# Varying a nanobody against a Chlamydiota cofactor biosynthesis protein

The surface this nanobody covered was a stretch of beta strand with exposed backbone and acidic side chains, next to a hydrophobic patch where the sheet met a helix. It belonged to a dinitrogenase iron-molybdenum cofactor biosynthesis domain-containing protein from Chlamydiota.

Target sequence: MKILVPSQGEDIISKIDNHFAKAKHFIFMDTDKDVWEIFENEFIHEKHSGDKIANKAKDLKIDTFIVKNIGPHAFDILTNQGIKIFYYEKGSIKDAISKLKKNELSQMFKANKKHGAILGED

Starting nanobody: EVQLVESGGGVVQPGGSLRLSCAASGFTFSSSSMYWYRQAAGIERELIATINSDGTTYYVDSVKGRFTISRDNSENTMYLQMNSLRAEDTGLYYCARKNPKDFGEFYWGQGTLVTVSS

Co-folded model of the target and the binder:
Amino acid sequence: MKILVPSQGEDIISKIDNHFAKAKHFIFMDTDKDVWEIFENEFIHEKHSGDKIANKAKDLKIDTFIVKNIGPHAFDILTNQGIKIFYYEKGSIKDAISKLKKNELSQMFKANKKHGAILGED
Amino acid sequence: EVQLVESGGGVVQPGGSLRLSCAASGFTFSSSSMYWYRQAAGIERELIATINSDGTTYYVDSVKGRFTISRDNSENTMYLQMNSLRAEDTGLYYCARKNPKDFGEFYWGQGTLVTVSS
Repeated sequence: MKILVPSQGEDIISKIDNHFAKAKHFIFMDTDKDVWEIFENEFIHEKHSGDKIANKAKDLKIDTFIVKNIGPHAFDILTNQGIKIFYYEKGSIKDAISKLKKNELSQMFKANKKHGAILGED
Repeated sequence: EVQLVESGGGVVQPGGSLRLSCAASGFTFSSSSMYWYRQAAGIERELIATINSDGTTYYVDSVKGRFTISRDNSENTMYLQMNSLRAEDTGLYYCARKNPKDFGEFYWGQGTLVTVSS
């Protein structure tokens, strides 16, 4: 699995960010190679940042997101590309990924946040 | 400017050992995952090992138990200890990192040549 998670910090023990499109960082995880990376969100101050993140995720062959909150527009873009979205309420990104591997996270089939609830789009 | 400079390649006999180094500059080394790739003649580059910023590692099956990746964040240097070398380990060895901007294009070093032959 190639997983992307909005992050409050710069490492895998950082907490999941409340924001999909306005997180400062994302943690990338390739579970097949047990490698993780930090990505900076260069779209953080842009309108339609959720769209830009979603299109970038397609280019990177991301197949999975773990989020706390996501707006309907970003949700539709990701799912139309075949990307699965899982819910995690709070805790570290390491814990979120561990729970996903154990099938302990709920897959999301609709957005859980109103469009524009955060600066920029989710 | 991002720079990655590999060194330590050479000619060794089968069963021998080499230690490669990758000197890094122009980015925050301590927060980056680092990669070793190799390329045999006429073949695309293949991943052989990774090391995360927290020191956790991954190896492809063909090098597990023979190669050890490590890092020294105080020296901005990554290492590859290669033991029990085989003829199929011959190739050009590259260190690499992903750019955290634009979601991770690779930066590559120039490579260092390892030749395993009797």

All structures and binding effects here were computed, with nothing measured in the lab. Residues are numbered sequentially along each chain, without an antibody numbering scheme.

## Lysine 98 to arginine

The binder's Lys98, in CDR3, rested against target Glu37. Once arginine was introduced, the predicted interaction strengthened, and this variant became the working design.

Arg98 kept that contact and reached target Phe39, while binder Phe103 gained contacts with target Glu42 and Phe43. Arginine's broad, flat tip may have suited this acidic and aromatic surface.

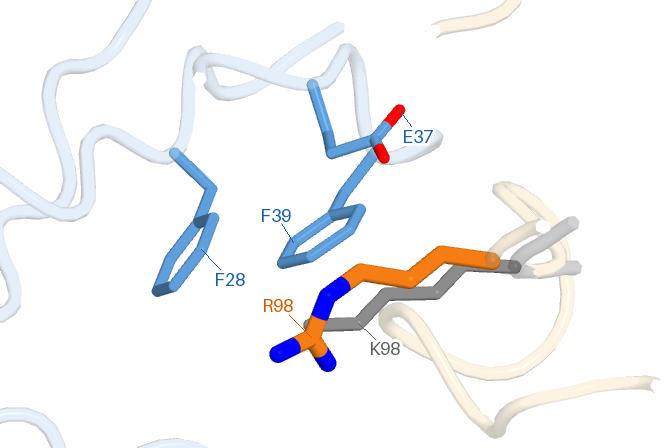
Lysine 98 (gray) to arginine (orange), with target Phe28, Glu37 and Phe39 in blue. These views use one predicted model apiece and draw its polar contacts as dashes; a bond that most other predictions lack is treated as absent in the text.

## Serine 32 to tyrosine

Ser32, in the binder's CDR1, had no consistent contact with the target. The tyrosine variant was predicted to perform worse than the working design and was set aside.

The ring only grazed target Glu37, and binder Phe103 lost its contacts with target Glu42 and Phe43, which may have been a poor trade.

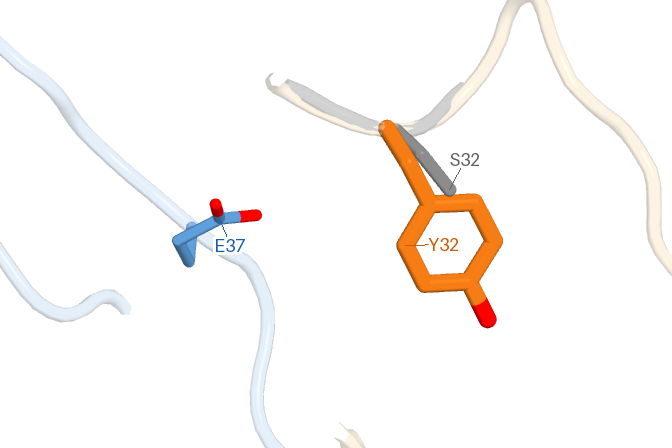
Serine 32 to tyrosine, beside target Glu37.

## Glycine 104 to arginine

Gly104, in CDR3, brushed target Phe39. With arginine there, modelled binding fell short of the working design's, so glycine stayed.

Arg104 lay against target Leu60 and hydrogen-bonded to the backbone of Asp59. However, binder Arg98 lost target Phe39 and binder Thr50 lost target Val35, suggesting that making room for the side chain disturbed the fit elsewhere.

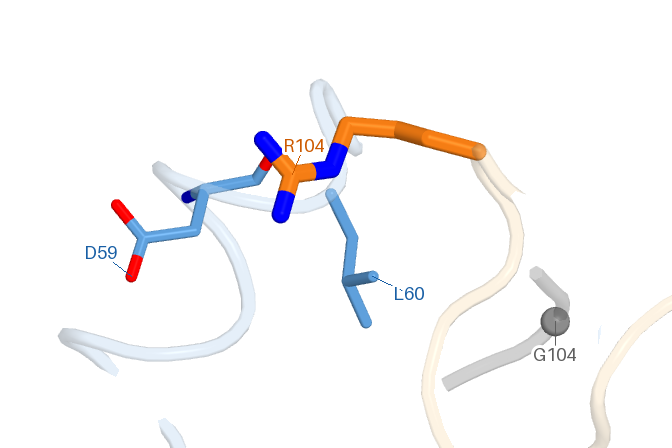
Glycine 104 to arginine near target Asp59 and Leu60, with the old binder laid onto the new pose.

## Asparagine 52 to serine and tyrosine 58 to arginine

In CDR2, Asn52 hydrogen-bonded to the backbone of target Asp34 and Trp36, while Tyr58 leaned on target Lys33 and Asp34. In simulations, the variant with serine at 52 and arginine at 58 bound far less favorably than the working design and was dropped.

It could not be placed reliably on the target. Serine may have been too short to reach the strand, but the two changes were not tested separately.

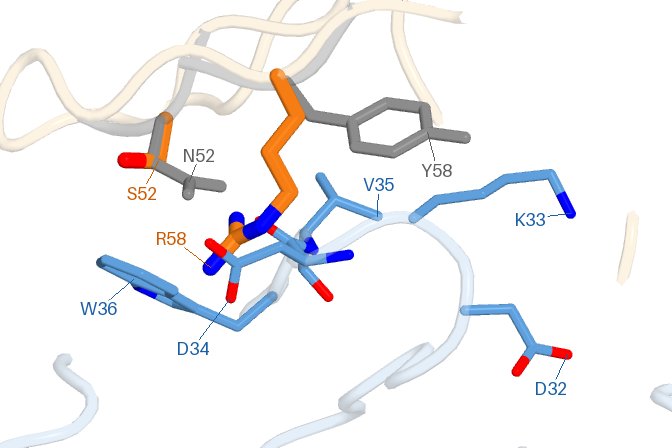
Asparagine 52 to serine and tyrosine 58 to arginine, laid onto the earlier pose beside target Asp32 through Trp36.

## Tyrosine 35 to tryptophan

The binder's Tyr35, in CDR1, touched target Val35 and hydrogen-bonded to Glu37. With tryptophan in its place, predicted affinity was lowered, and tyrosine was retained.

The binding geometry was uncertain. Tryptophan is bulkier and lacks the hydroxyl, and either difference could have mattered.

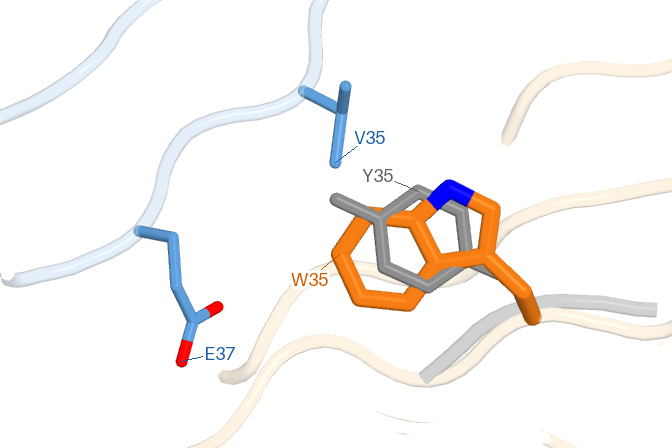
Tyrosine 35 to tryptophan, with target Val35 and Glu37.

## Phenylalanine 103 to arginine

Phe103, in CDR3, sat among target Phe26, Phe39, Phe43 and Leu60, also touching Glu42 and Lys56. Arginine appeared to compromise computed binding severely and was not kept.

No dependable arrangement of the complex emerged. The likely problem was putting a charge into a largely hydrophobic patch.

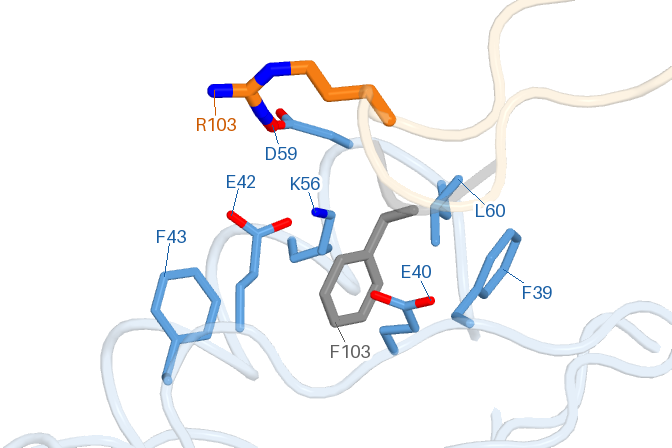
Phenylalanine 103 to arginine, with target residues including Phe39, Phe43, Lys56 and Leu60.

## Glycine 104 to valine

The binder's Gly104 still made only glancing contact with target Phe39. Once valine was introduced, the predicted interaction weakened, and glycine again stayed.

Val104 touched target Leu60. Binder Arg98 gained a salt bridge to target Glu37 but lost Phe39, and binder Phe103 shifted toward target Phe28. Since both valine and arginine rearranged their neighbors' contacts, the loop probably benefited from glycine's small size or flexibility.

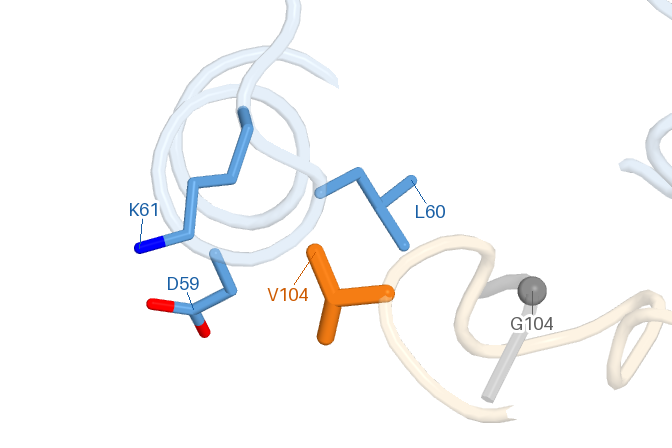
Glycine 104 to valine near target Asp59, Leu60 and Lys61, with the old binder laid onto the new pose.

## Proline 100 to arginine and phenylalanine 103 to isoleucine

In CDR3, Pro100 shared a backbone-to-backbone hydrogen bond with target Glu40, and Phe103 occupied the hydrophobic patch. The variant with arginine at 100 and isoleucine at 103 was predicted to perform better than the working design, and both changes were carried forward.

Arg100 preserved the backbone bond, touched target Ile38 and formed a salt bridge with Glu37, which no longer contacted binder Tyr35. Ile103 settled against target Phe28, Glu37, Phe39 and Leu60. The pair plausibly added charge pairing while keeping the patch covered, though neither change could be credited alone.

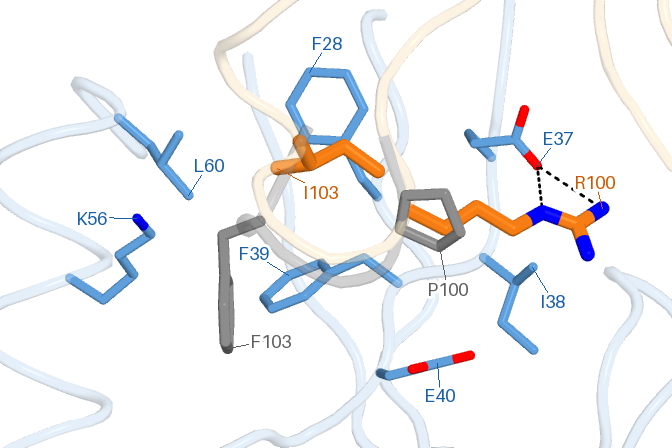
Proline 100 to arginine and phenylalanine 103 to isoleucine, with target residues including Phe28, Glu37, Phe39, Glu40 and Leu60.

## Threonine 57 to glutamate

Thr57, in CDR2, lay just within reach of target Asp34. The glutamate variant underperformed the working design in modelled binding and was discarded.

Glu57 made no lasting contact, so the contacts explained little. Repulsion from target Asp34 was one possibility.

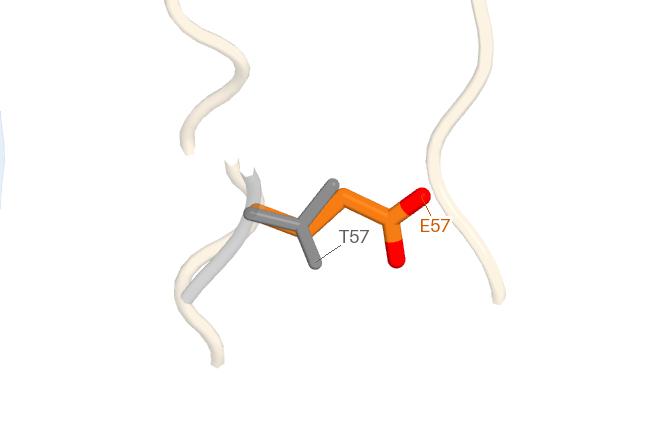
Threonine 57 to glutamate, with no target residue close enough to draw.

## Serine 53 to threonine and arginine 100 to leucine

Ser53, in CDR2, rested on target Trp36, while binder Arg100 paired with target Glu37. In simulations, the variant with threonine at 53 and leucine at 100 bound far less favorably, leaving the working design unchanged.

Its position on the target was unresolved. Leucine could not form the salt bridge, a likely cost, although threonine may also have contributed.

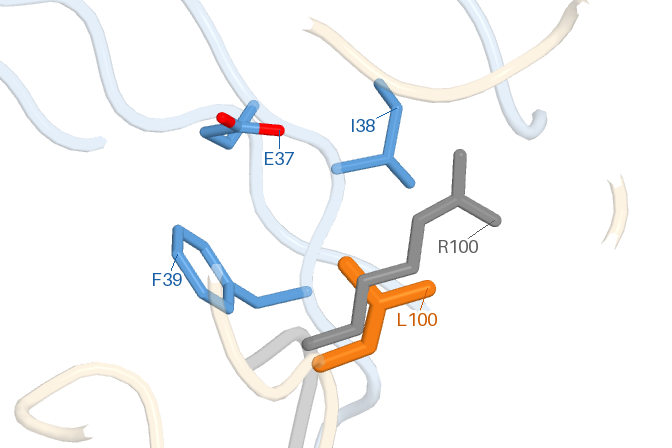
Arginine 100 to leucine, with target Glu37, Ile38 and Phe39.

## Serine 53 to tryptophan and aspartate 102 to tyrosine

Binder Ser53 touched target Trp36, and Asp102, in CDR3, formed a salt bridge with target Lys56. With tryptophan at 53 and tyrosine at 102, predicted affinity was sharply lowered, and neither was kept.

There was no trustworthy structure to interpret. Either large ring might have crowded the interface.

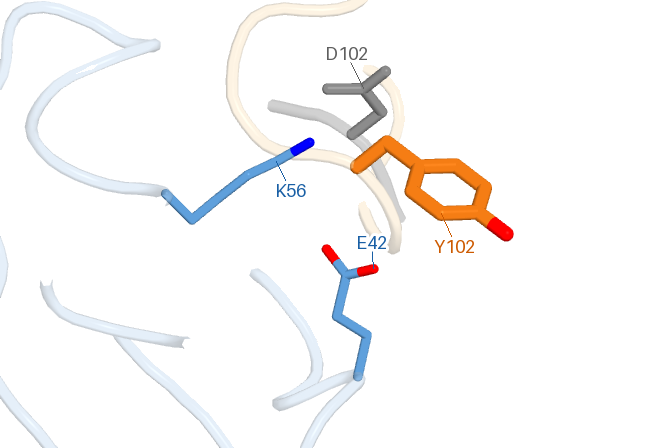
Aspartate 102 to tyrosine, with target Glu42 and Lys56.

## Aspartate 102 to asparagine

Here binder Asp102, the partner of target Lys56, was changed alone. Asparagine appeared to boost computed binding and entered the working design.

A hydrogen bond to Lys56 replaced the salt bridge. Aspartate had been close to target Glu42 in the starting design, so a neutral side chain of similar size may have eased repulsion from this acidic surface.

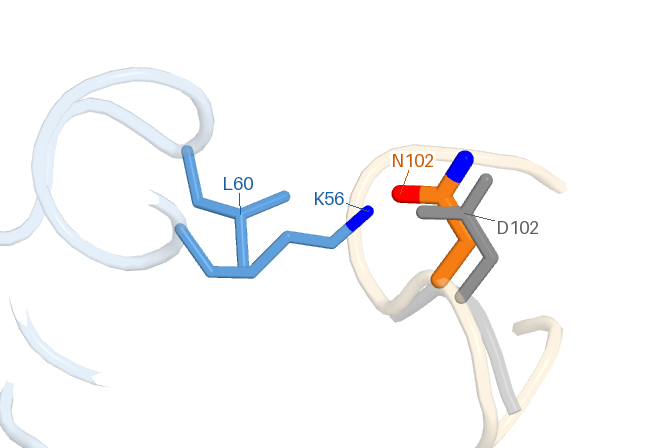
Aspartate 102 to asparagine, with target Lys56 and Leu60.

## Serine 33 to histidine

The binder's Ser33, in CDR1, hydrogen-bonded to the backbone of target Trp36 and, through its own backbone, to Glu37. Once histidine was introduced, the predicted interaction weakened greatly, so serine remained.

His33 still bonded to Trp36 and pressed against it and Glu37. But binder Asn52 lost its hold on target Val35 and Trp36, suggesting that the larger ring displaced CDR2 from the strand.

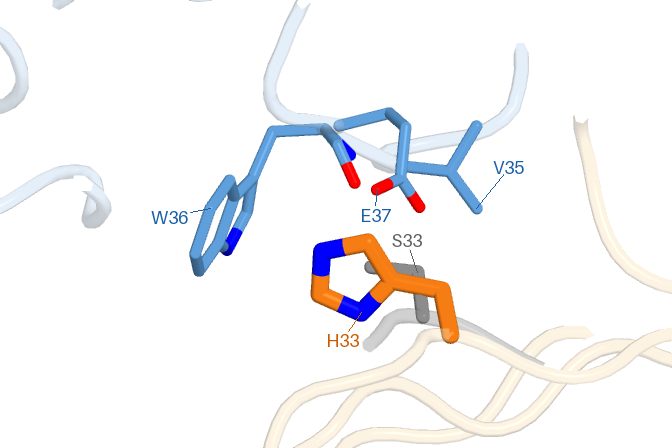
Serine 33 to histidine, with target Val35, Trp36 and Glu37.

## Serine 32 to tyrosine, with a different CDR3

Binder Ser32 now lightly touched target Glu37. The tyrosine variant was predicted to perform better than the working design and replaced it.

Tyr32 lay against Glu37, although binder Ser53 lost contact with target Trp36. The same change had been unfavorable before positions 100, 102 and 103 were altered. Those changes may have shifted the interface enough to give the ring a useful resting place.

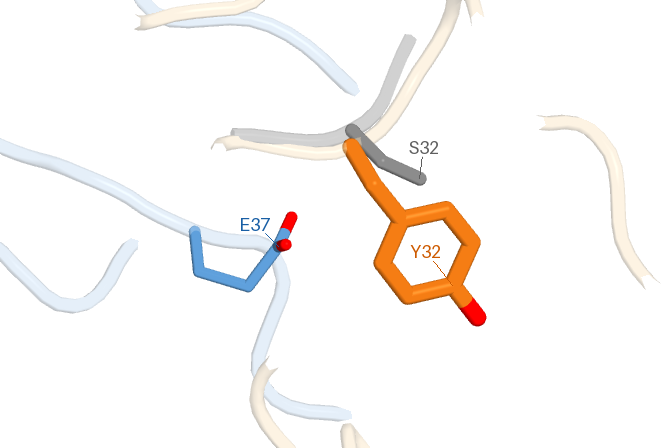
Serine 32 to tyrosine, next to target Glu37.

## Lysine 101 to tyrosine

Lys101, in CDR3, lay against target Glu40. The tyrosine variant's modelled binding paralleled that of the working design, which kept its lysine.

Tyr101 also touched Glu40, while binder Arg100 lost its packing there. Positive charge at 101 therefore seemed dispensable.

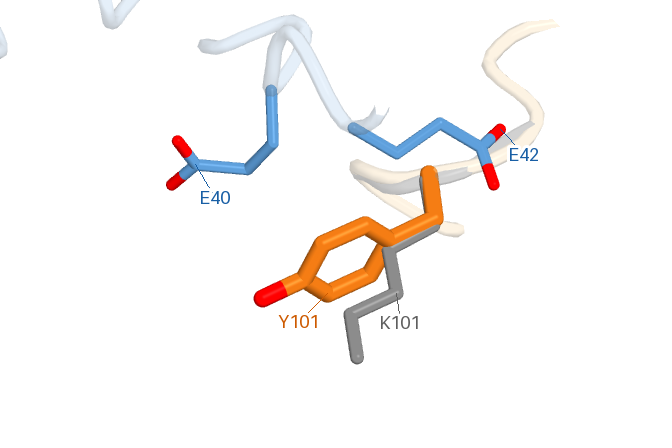
Lysine 101 to tyrosine, with target Glu40 and Glu42.

## Arginine 98 to tyrosine

Binder Arg98 now contacted target Phe28 and Glu37. Tyrosine appeared to compromise computed binding badly, and arginine stayed.

Tyr98 touched target Glu37 and Phe39, but binder Thr50 lost its hydrogen bond to the backbone of target Lys33, and binder Arg100 and Ile103 also lost contacts. A rigid, neutral ring probably fitted less well beside Glu37 than a flexible, positive side chain.

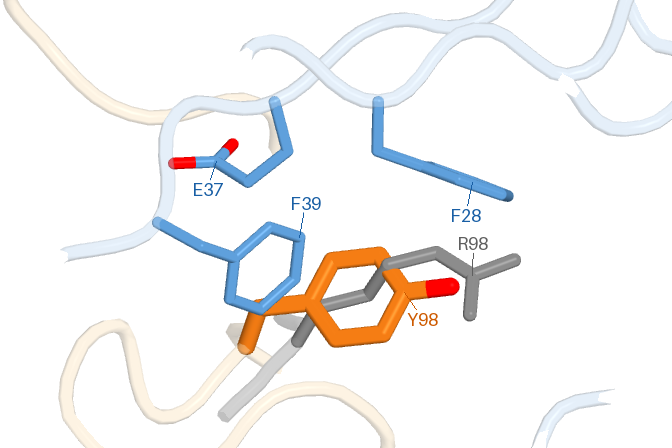
Arginine 98 to tyrosine, with target Phe28, Glu37 and Phe39.

## The final design and what the target favors

The best design combined serine 32 to tyrosine, lysine 98 to arginine, proline 100 to arginine, aspartate 102 to asparagine and phenylalanine 103 to isoleucine. Its predicted binding was far better than the starting nanobody's, and its interface was modelled with confidence.

Final sequence: EVQLVESGGGVVQPGGSLRLSCAASGFTFSSYSMYWYRQAAGIERELIATINSDGTTYYVDSVKGRFTISRDNSENTMYLQMNSLRAEDTGLYYCARRNRKNIGEFYWGQGTLVTVSS

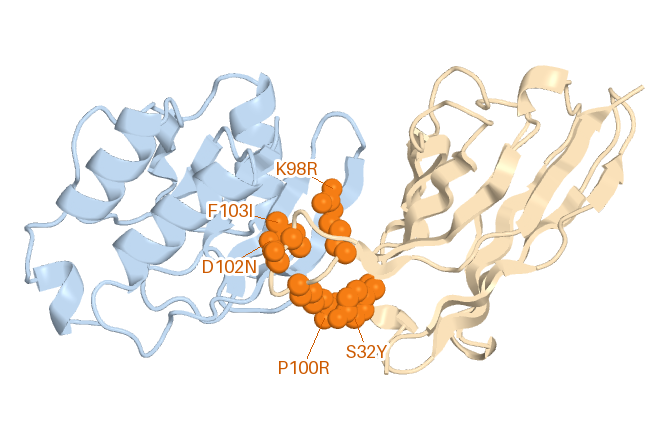
The final complex, with the target pale blue, the binder pale orange and side chains that differ from the start as orange spheres.

The predictions favored compact polar residues, binder Ser33 and Asn52, bonding to the target's backbone around Asp34 and Trp36. Around target Glu37, they favored arginine at binder positions 98 and 100, with tyrosine at 32 helping only after the further CDR3 changes. Binder position 103 appeared to need a hydrophobic side chain against target Phe39 and Leu60, with isoleucine tested only alongside Arg100. Neutral asparagine was preferred at 102 and glycine at 104, while 101 accepted lysine or tyrosine.

The predictions argued against extra bulk at binder positions 33, 35 and 104, tyrosine at 98, negative charge at 57 or 102, and positive charge at 103. Several disfavored side chains made new contacts while their neighbors lost old ones, so each change is best judged across the whole interface.